# Side-chain substitutions in a minibinder against a bacterial cytoplasmic protein

The surface covered by the binder is formed by two helical stretches and a loop of a bacterial cytoplasmic protein, represented here by what may be a single domain. It combines exposed hydrophobic side chains with a charged edge. All structures and binding effects described below are computational predictions, and none has been measured.

Target sequence: MEKTVLFAFRGDPLCFVHVLLNALDLKRRGQEGLIVLEGESVKLVGPMSESGHFLNPLYKKAKEAGLIYGACKACATKLDALAPIEKEGIPLVGDMANHPSMGAFIEKGYKIITF

Starting sequence of the 67-residue binder: GTAWLERLLEAIMEAAVEDGASEEEFRRILRSLGRAVSSMYSREAIERLFAETLAIFIRRAAEKAAQ

Computed backbone of the complex, before any changes:
């Protein structure tokens, strides 16, 4: 099974919708498509968890499918996003100086795509 | 062209039907998307596409409820 991890850095919800669509498409194709929330994208968790946000249906689908791997610990702390991330049960990842390591994914055979 | 928005609307609508969203919830979702794309499309295009998508959502939600 091919393995891809999608690192999302941008906080623009119109950019992030592509991350969600691609993760779901990879799963539909029988592949693994994990999402890592980095940079400004950590700020999207609060809004997109609310039922009236346009990302919410796709976000819920990706979350229920287990596609949201985690959120950058350092970025979530600095950008004041810890509370919504914890409320959503999204793991905080900080294995490289409090940031998620792309190198660790590469060692495990993942392709890396950044947004 | 409105193809990009049409495909996005379809993906969001299908996910909302699958999730069991109420019509009220889906109307809120459409308002949220409308705000996000308001600088990219005319108000007329947004209103037309959203009305079309809402009609489809209502039909699909009713079909799902009837099993």

The binder's first helix runs past target His18, Pro57 and Leu58 towards Lys60 and Lys61. Its second helix covers the target's Ser51–Phe54 loop and Leu14. Every mutation is in the binder, and each mutant is compared with the parent sequence, meaning the best design at that point.

## 1. p.Ala16Leu and p.Arg28Met

The pair p.Ala16Leu and p.Arg28Met underperforms the parent sequence in silico by a wide margin. Leu16 lies against target Pro57, as alanine does, while Met28 trades a hydrogen bond to target Ser51 for contact with Gly52. Binder Trp4 gains a hydrogen bond, but Asp19 and Ala36 lose packing, so the added bulk may shift the fit.

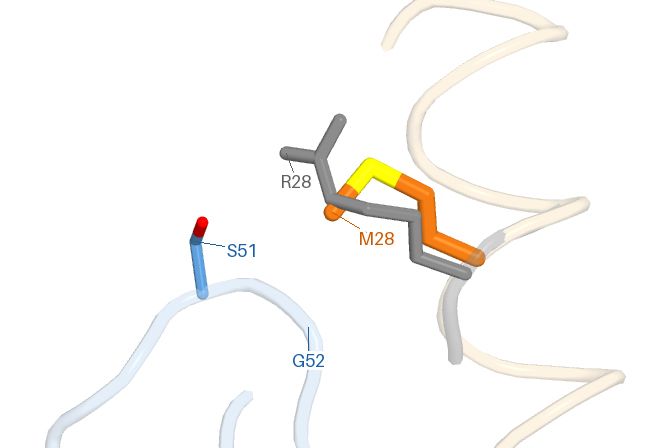
p.Arg28Met beside target Ser51 and Gly52, with the old side chain in gray, the new one in orange and target residues in blue. Dashes in these pictures mark polar contacts in a single prediction; the text counts only contacts that most of the models share.

## 2. p.Ala11Leu and p.Ala15Asn

Combining p.Ala11Leu with p.Ala15Asn gives a mutant that greatly underperforms in silico. Leu11 settles against target Leu21, which alanine only grazes. Asn15 hydrogen-bonds to target Lys61 and retains Leu58, but both it and binder Ala16 lose contact with Pro57. The new interactions apparently fail to compensate.

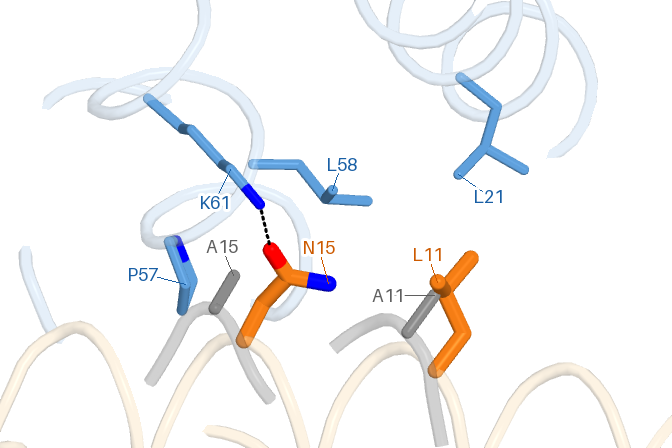
p.Ala15Asn and p.Ala11Leu with target Leu21, Pro57, Leu58 and Lys61.

## 3. p.Glu18Met and p.Ala36Thr

With p.Glu18Met and p.Ala36Thr, the binder underperforms in silico. Uncharged Met18 forfeits the salt bridge to target Lys61 and finds no lasting partner, whereas Thr36 preserves alanine's contacts with target Leu14 and Phe54. The missing charge pair is a plausible cause, although neither mutation is tested alone.

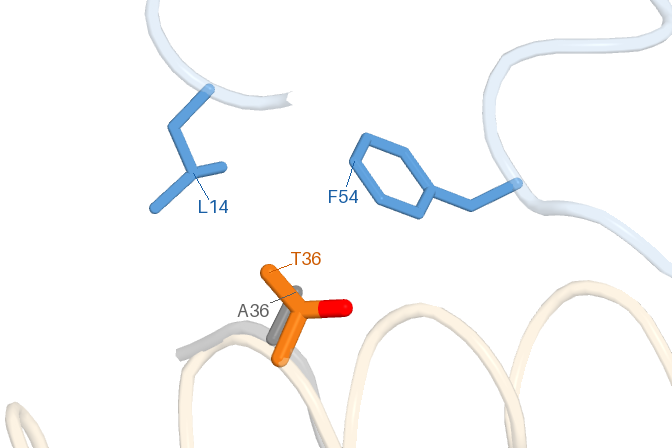
p.Ala36Thr with target Leu14 and Phe54.

## 4. p.Leu8Val and p.Ile29Val

The mutant carrying p.Leu8Val and p.Ile29Val outperforms the parent sequence in silico. Val8 largely withdraws from target Val17, while Val29 keeps isoleucine's contacts with target Gly52, Phe54 and Pro57. Binder Ile12 now meets Pro57, and Trp4 hydrogen-bonds to target His18. Shorter side chains may let the helices seat better, though their contributions cannot be separated. Both mutations enter the parent sequence.

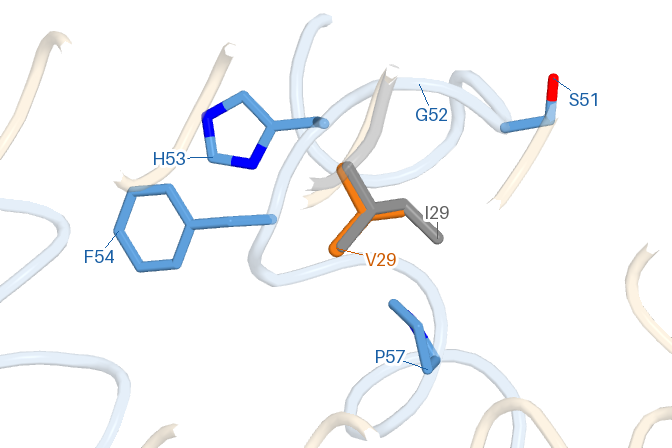
p.Ile29Val with target Ser51 to Phe54 and Pro57.

## 5. p.Glu18Lys and p.Val37Thr

Together, p.Glu18Lys and p.Val37Thr underperform in silico. The charge reversal removes the salt bridge to target Lys61, which would be expected to repel another lysine. On the second helix, the more polar Thr37 keeps only a marginal version of valine's contact with target Leu14.

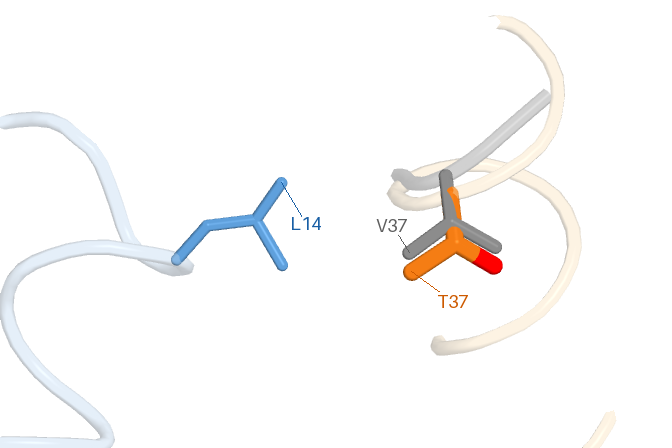
p.Val37Thr next to target Leu14.

## 6. p.Ile12Arg

The single mutation p.Ile12Arg underperforms severely in silico. Ile12, on the first helix, nestles among target Phe54, Pro57 and Leu58, but with arginine no reliable binding arrangement is predicted. This hydrophobic cluster probably cannot accommodate a long, charged side chain that is costly to strip of water.

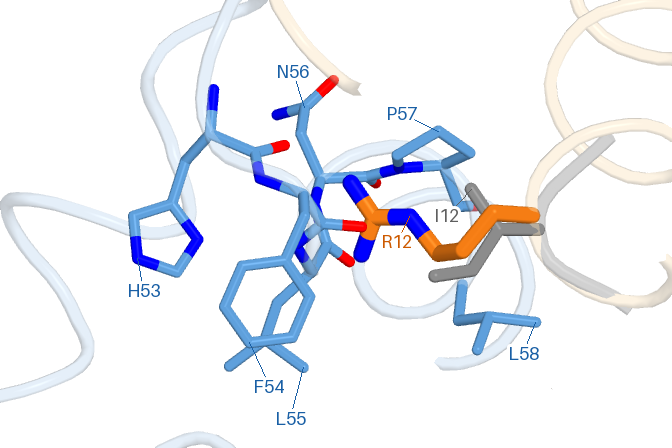
p.Ile12Arg, superimposed on the parent's pose, with target His53 to Leu58.

## 7. p.Arg28Val and p.Ala36Asp

Introducing p.Arg28Val and p.Ala36Asp leaves the binder underperforming in silico. Arg28 now only brushes target Ser51 and Gly52, and valine rests against Gly52. Asp36 maintains contact with target Leu14 and Phe54, but places a carboxylate against nonpolar surface, which is a likely source of the penalty.

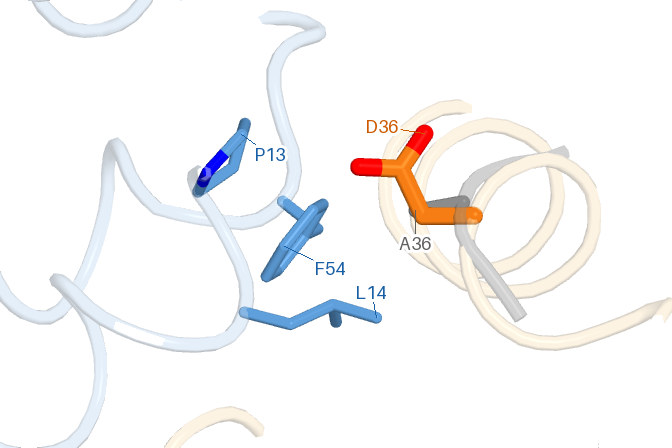
p.Ala36Asp with target Pro13, Leu14 and Phe54.

## 8. p.Ala15Ser

On its own, p.Ala15Ser underperforms the parent sequence in silico. Serine retains target Pro57 and hydrogen-bonds to its backbone, but loses Leu58, while binder Val29 loses target Gly52. As with the earlier asparagine, a polar group seems a poor exchange for a methyl group touching both proline and leucine.

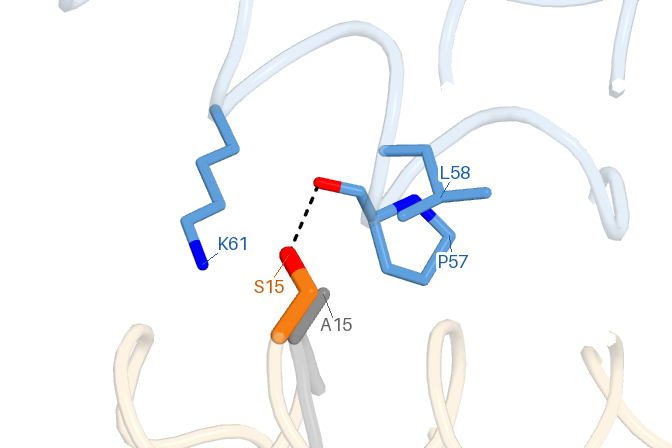
p.Ala15Ser with target Pro57, Leu58 and Lys61.

## 9. p.Val37Thr

Tested alone, p.Val37Thr performs on a par with the parent sequence in silico and is not retained. Threonine, similar to valine in shape, here keeps the contact with target Leu14. This tolerance points to p.Glu18Lys as the main liability in mutant 5.

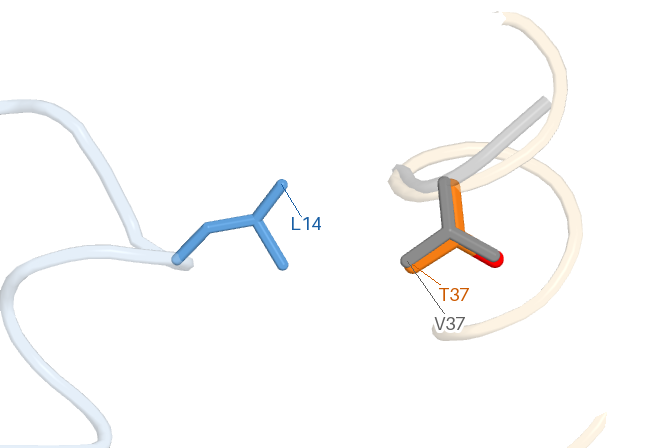
p.Val37Thr and target Leu14.

## 10. p.Arg28Tyr and p.Val29Leu

The adjacent mutations p.Arg28Tyr and p.Val29Leu underperform markedly in silico. Tyr28 leans on target Gly52, and Leu29 keeps Gly52 and Pro57 but loses Phe54. On the first helix, Ile12 and Ala16 separate from target Pro57, and Asp19 stops packing against Lys60. Extra bulk at the loop may lever that helix away.

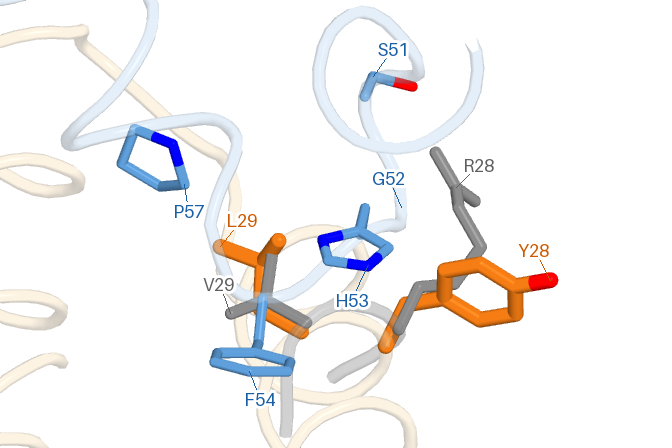
p.Val29Leu and p.Arg28Tyr with target Ser51 to Phe54 and Pro57.

## 11. p.Glu18Gln and p.Asp19Tyr

When p.Glu18Gln accompanies p.Asp19Tyr, the mutant underperforms in silico. Gln18 replaces the salt bridge to target Lys61 with a hydrogen bond. Tyr19 lies against target Pro57 and Lys60, removing both aspartate's salt bridge to Lys60 and its like-charge proximity to Glu64. Losing two charge pairs may outweigh the added packing.

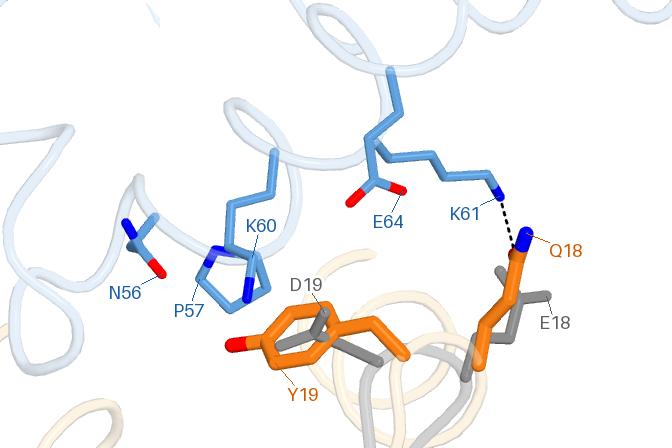
p.Asp19Tyr and p.Glu18Gln with target Asn56, Pro57, Lys60, Lys61 and Glu64.

## 12. p.Ala16Phe and p.Ser32Gln

A mutant bearing p.Ala16Phe and p.Ser32Gln underperforms heavily in silico. Phe16 reaches target Phe54 as well as Pro57. Gln32 adds a hydrogen bond to the backbone of target Gly52 but gives up serine's contact with His53. Despite peripheral gains, binder Ile12 loses target Pro57 and Leu58, suggesting that the larger side chains displace it.

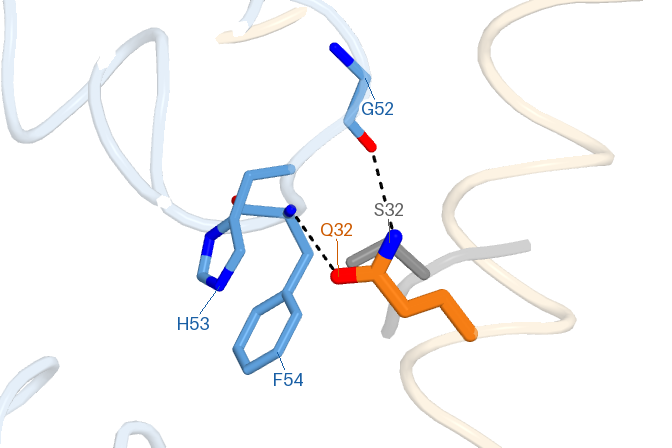
p.Ser32Gln with target Gly52, His53 and Phe54.

## 13. p.Ala21Lys

With p.Ala21Lys alone, the binder outperforms the parent sequence in silico. Alanine, in the loop between the binder's helices, makes no persistent target contact. Lysine has the reach to lie along target Pro57 and hydrogen-bond to Asn56 and the Ser51 backbone. Binder Val29 also gains a main-chain hydrogen bond with target Gly52. Lys21 appears to extend the interface without crowding it, and joins the parent sequence.

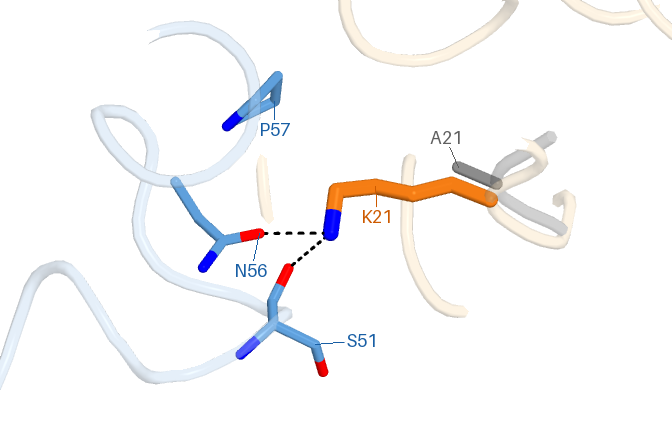
p.Ala21Lys with target Ser51, Asn56 and Pro57.

## 14. p.Val29Lys and p.Ser32Glu

Pairing p.Val29Lys with p.Ser32Glu produces a mutant that underperforms drastically in silico. In the parent, Val29 and Ser32 cover target Gly52, His53, Phe54 and Pro57 and form two hydrogen bonds to the loop's backbone. The mutant yields no dependable model of the complex, perhaps because long, charged side chains cannot fit this close contact.

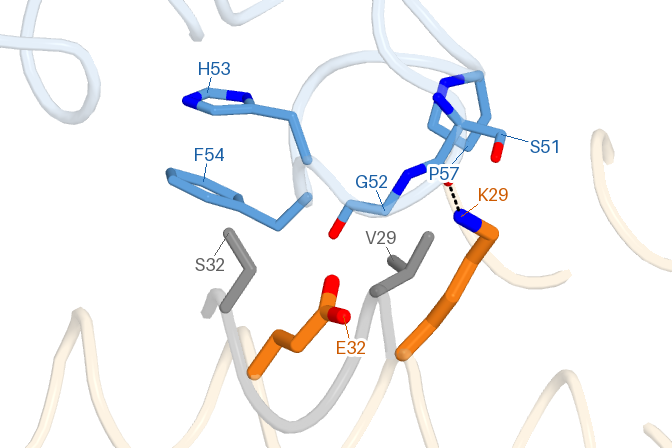
p.Val29Lys and p.Ser32Glu with target Ser51 to Phe54 and Pro57.

## 15. p.Glu18Asp and p.Ser32Phe

The combination of p.Glu18Asp and p.Ser32Phe underperforms in silico. Asp18 preserves the salt bridge to target Lys61. Phe32 still contacts target His53 and Phe54 but lacks serine's hydrogen bond to the Phe54 backbone. Binder Val29 loses its main-chain bond, and Ala36 and Val37 leave target Leu14, consistent with the ring lifting the second helix.

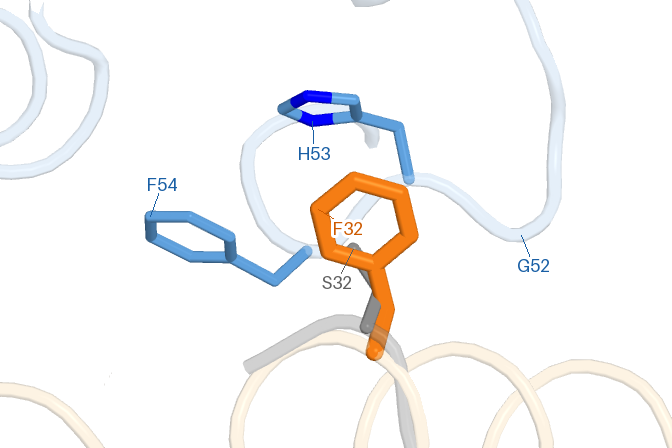
p.Ser32Phe with target Gly52, His53 and Phe54.

## 16. p.Asp19Leu

In silico, p.Asp19Leu roughly matches the parent sequence, which stays unchanged. Leucine lies against target Pro57, Lys60 and Lys61, sacrificing the Lys60 salt bridge but removing a negative charge near Glu64. Binder Val29 loses its main-chain bond and Ala36 its contact with target Leu14. Gains and losses appear to cancel.

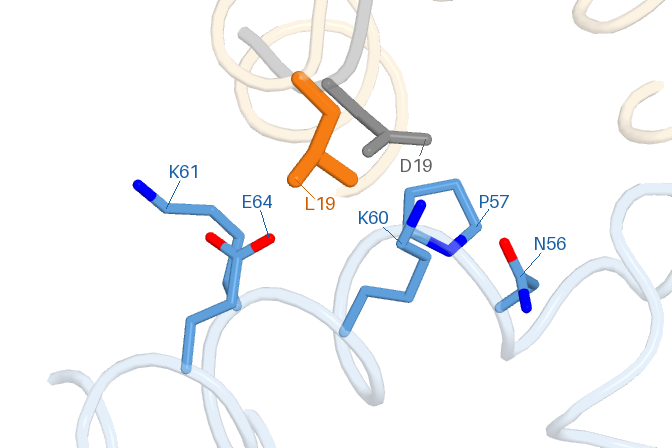
p.Asp19Leu with target Asn56, Pro57, Lys60, Lys61 and Glu64.

## 17. p.Arg28Ala

The truncation p.Arg28Ala neither outperforms nor underperforms appreciably in silico, and is not carried forward. Arginine only skims target Ser51 and Gly52, and alanine only Gly52. The long side chain evidently contributes little in this parent.

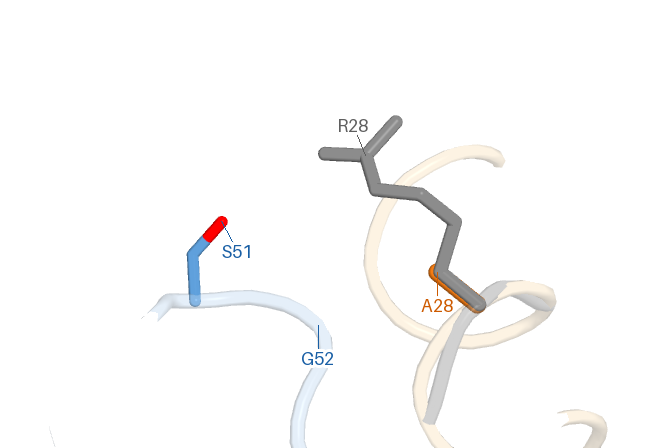
p.Arg28Ala with target Ser51 and Gly52.

## The resulting design and the target's preferences

The best design carries p.Leu8Val, p.Ala21Lys and p.Ile29Val. It outperforms the starting sequence in silico, and its interface is predicted with confidence.

Final sequence: GTAWLERVLEAIMEAAVEDGKSEEEFRRVLRSLGRAVSSMYSREAIERLFAETLAIFIRRAAEKAAQ

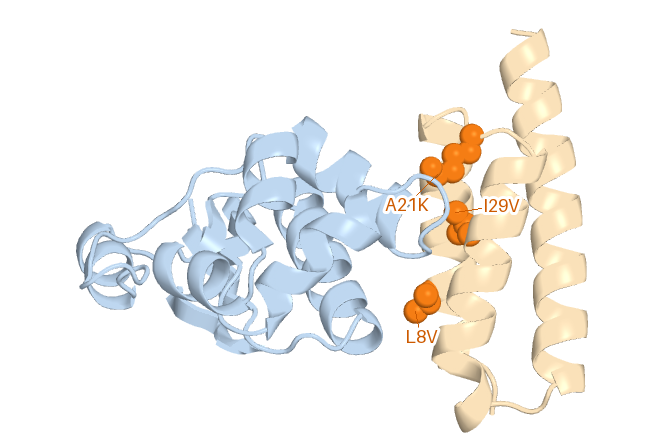
The final complex, with the target in pale blue, the binder in pale orange and side chains that differ from the start as orange spheres.

The predictions favor a compact, nonpolar fit around target Phe54, Pro57 and Leu58, supplied by binder Ile12, Ala15, Ala16, Val29 and Leu33. Small residues suit the second helix, with Ser32 bonding to the target loop's backbone and Ala36 facing target Leu14 and Phe54. At the margins, binder Trp4 engages target His18, Lys21 reaches target Ser51 and Asn56, and an acid at position 18 appears preferable opposite target Lys61. There is more freedom at binder positions 19, 28 and 37, which tolerate leucine, alanine and threonine, respectively.

The clearest changes to avoid are arginine at binder position 12 and a polar residue at 15. Paired mutations also argue, less directly, against bulk at 16, 29 and 32 and against charge at 29, 32 and 36. New contacts are predicted to help only when the close packing at the center survives.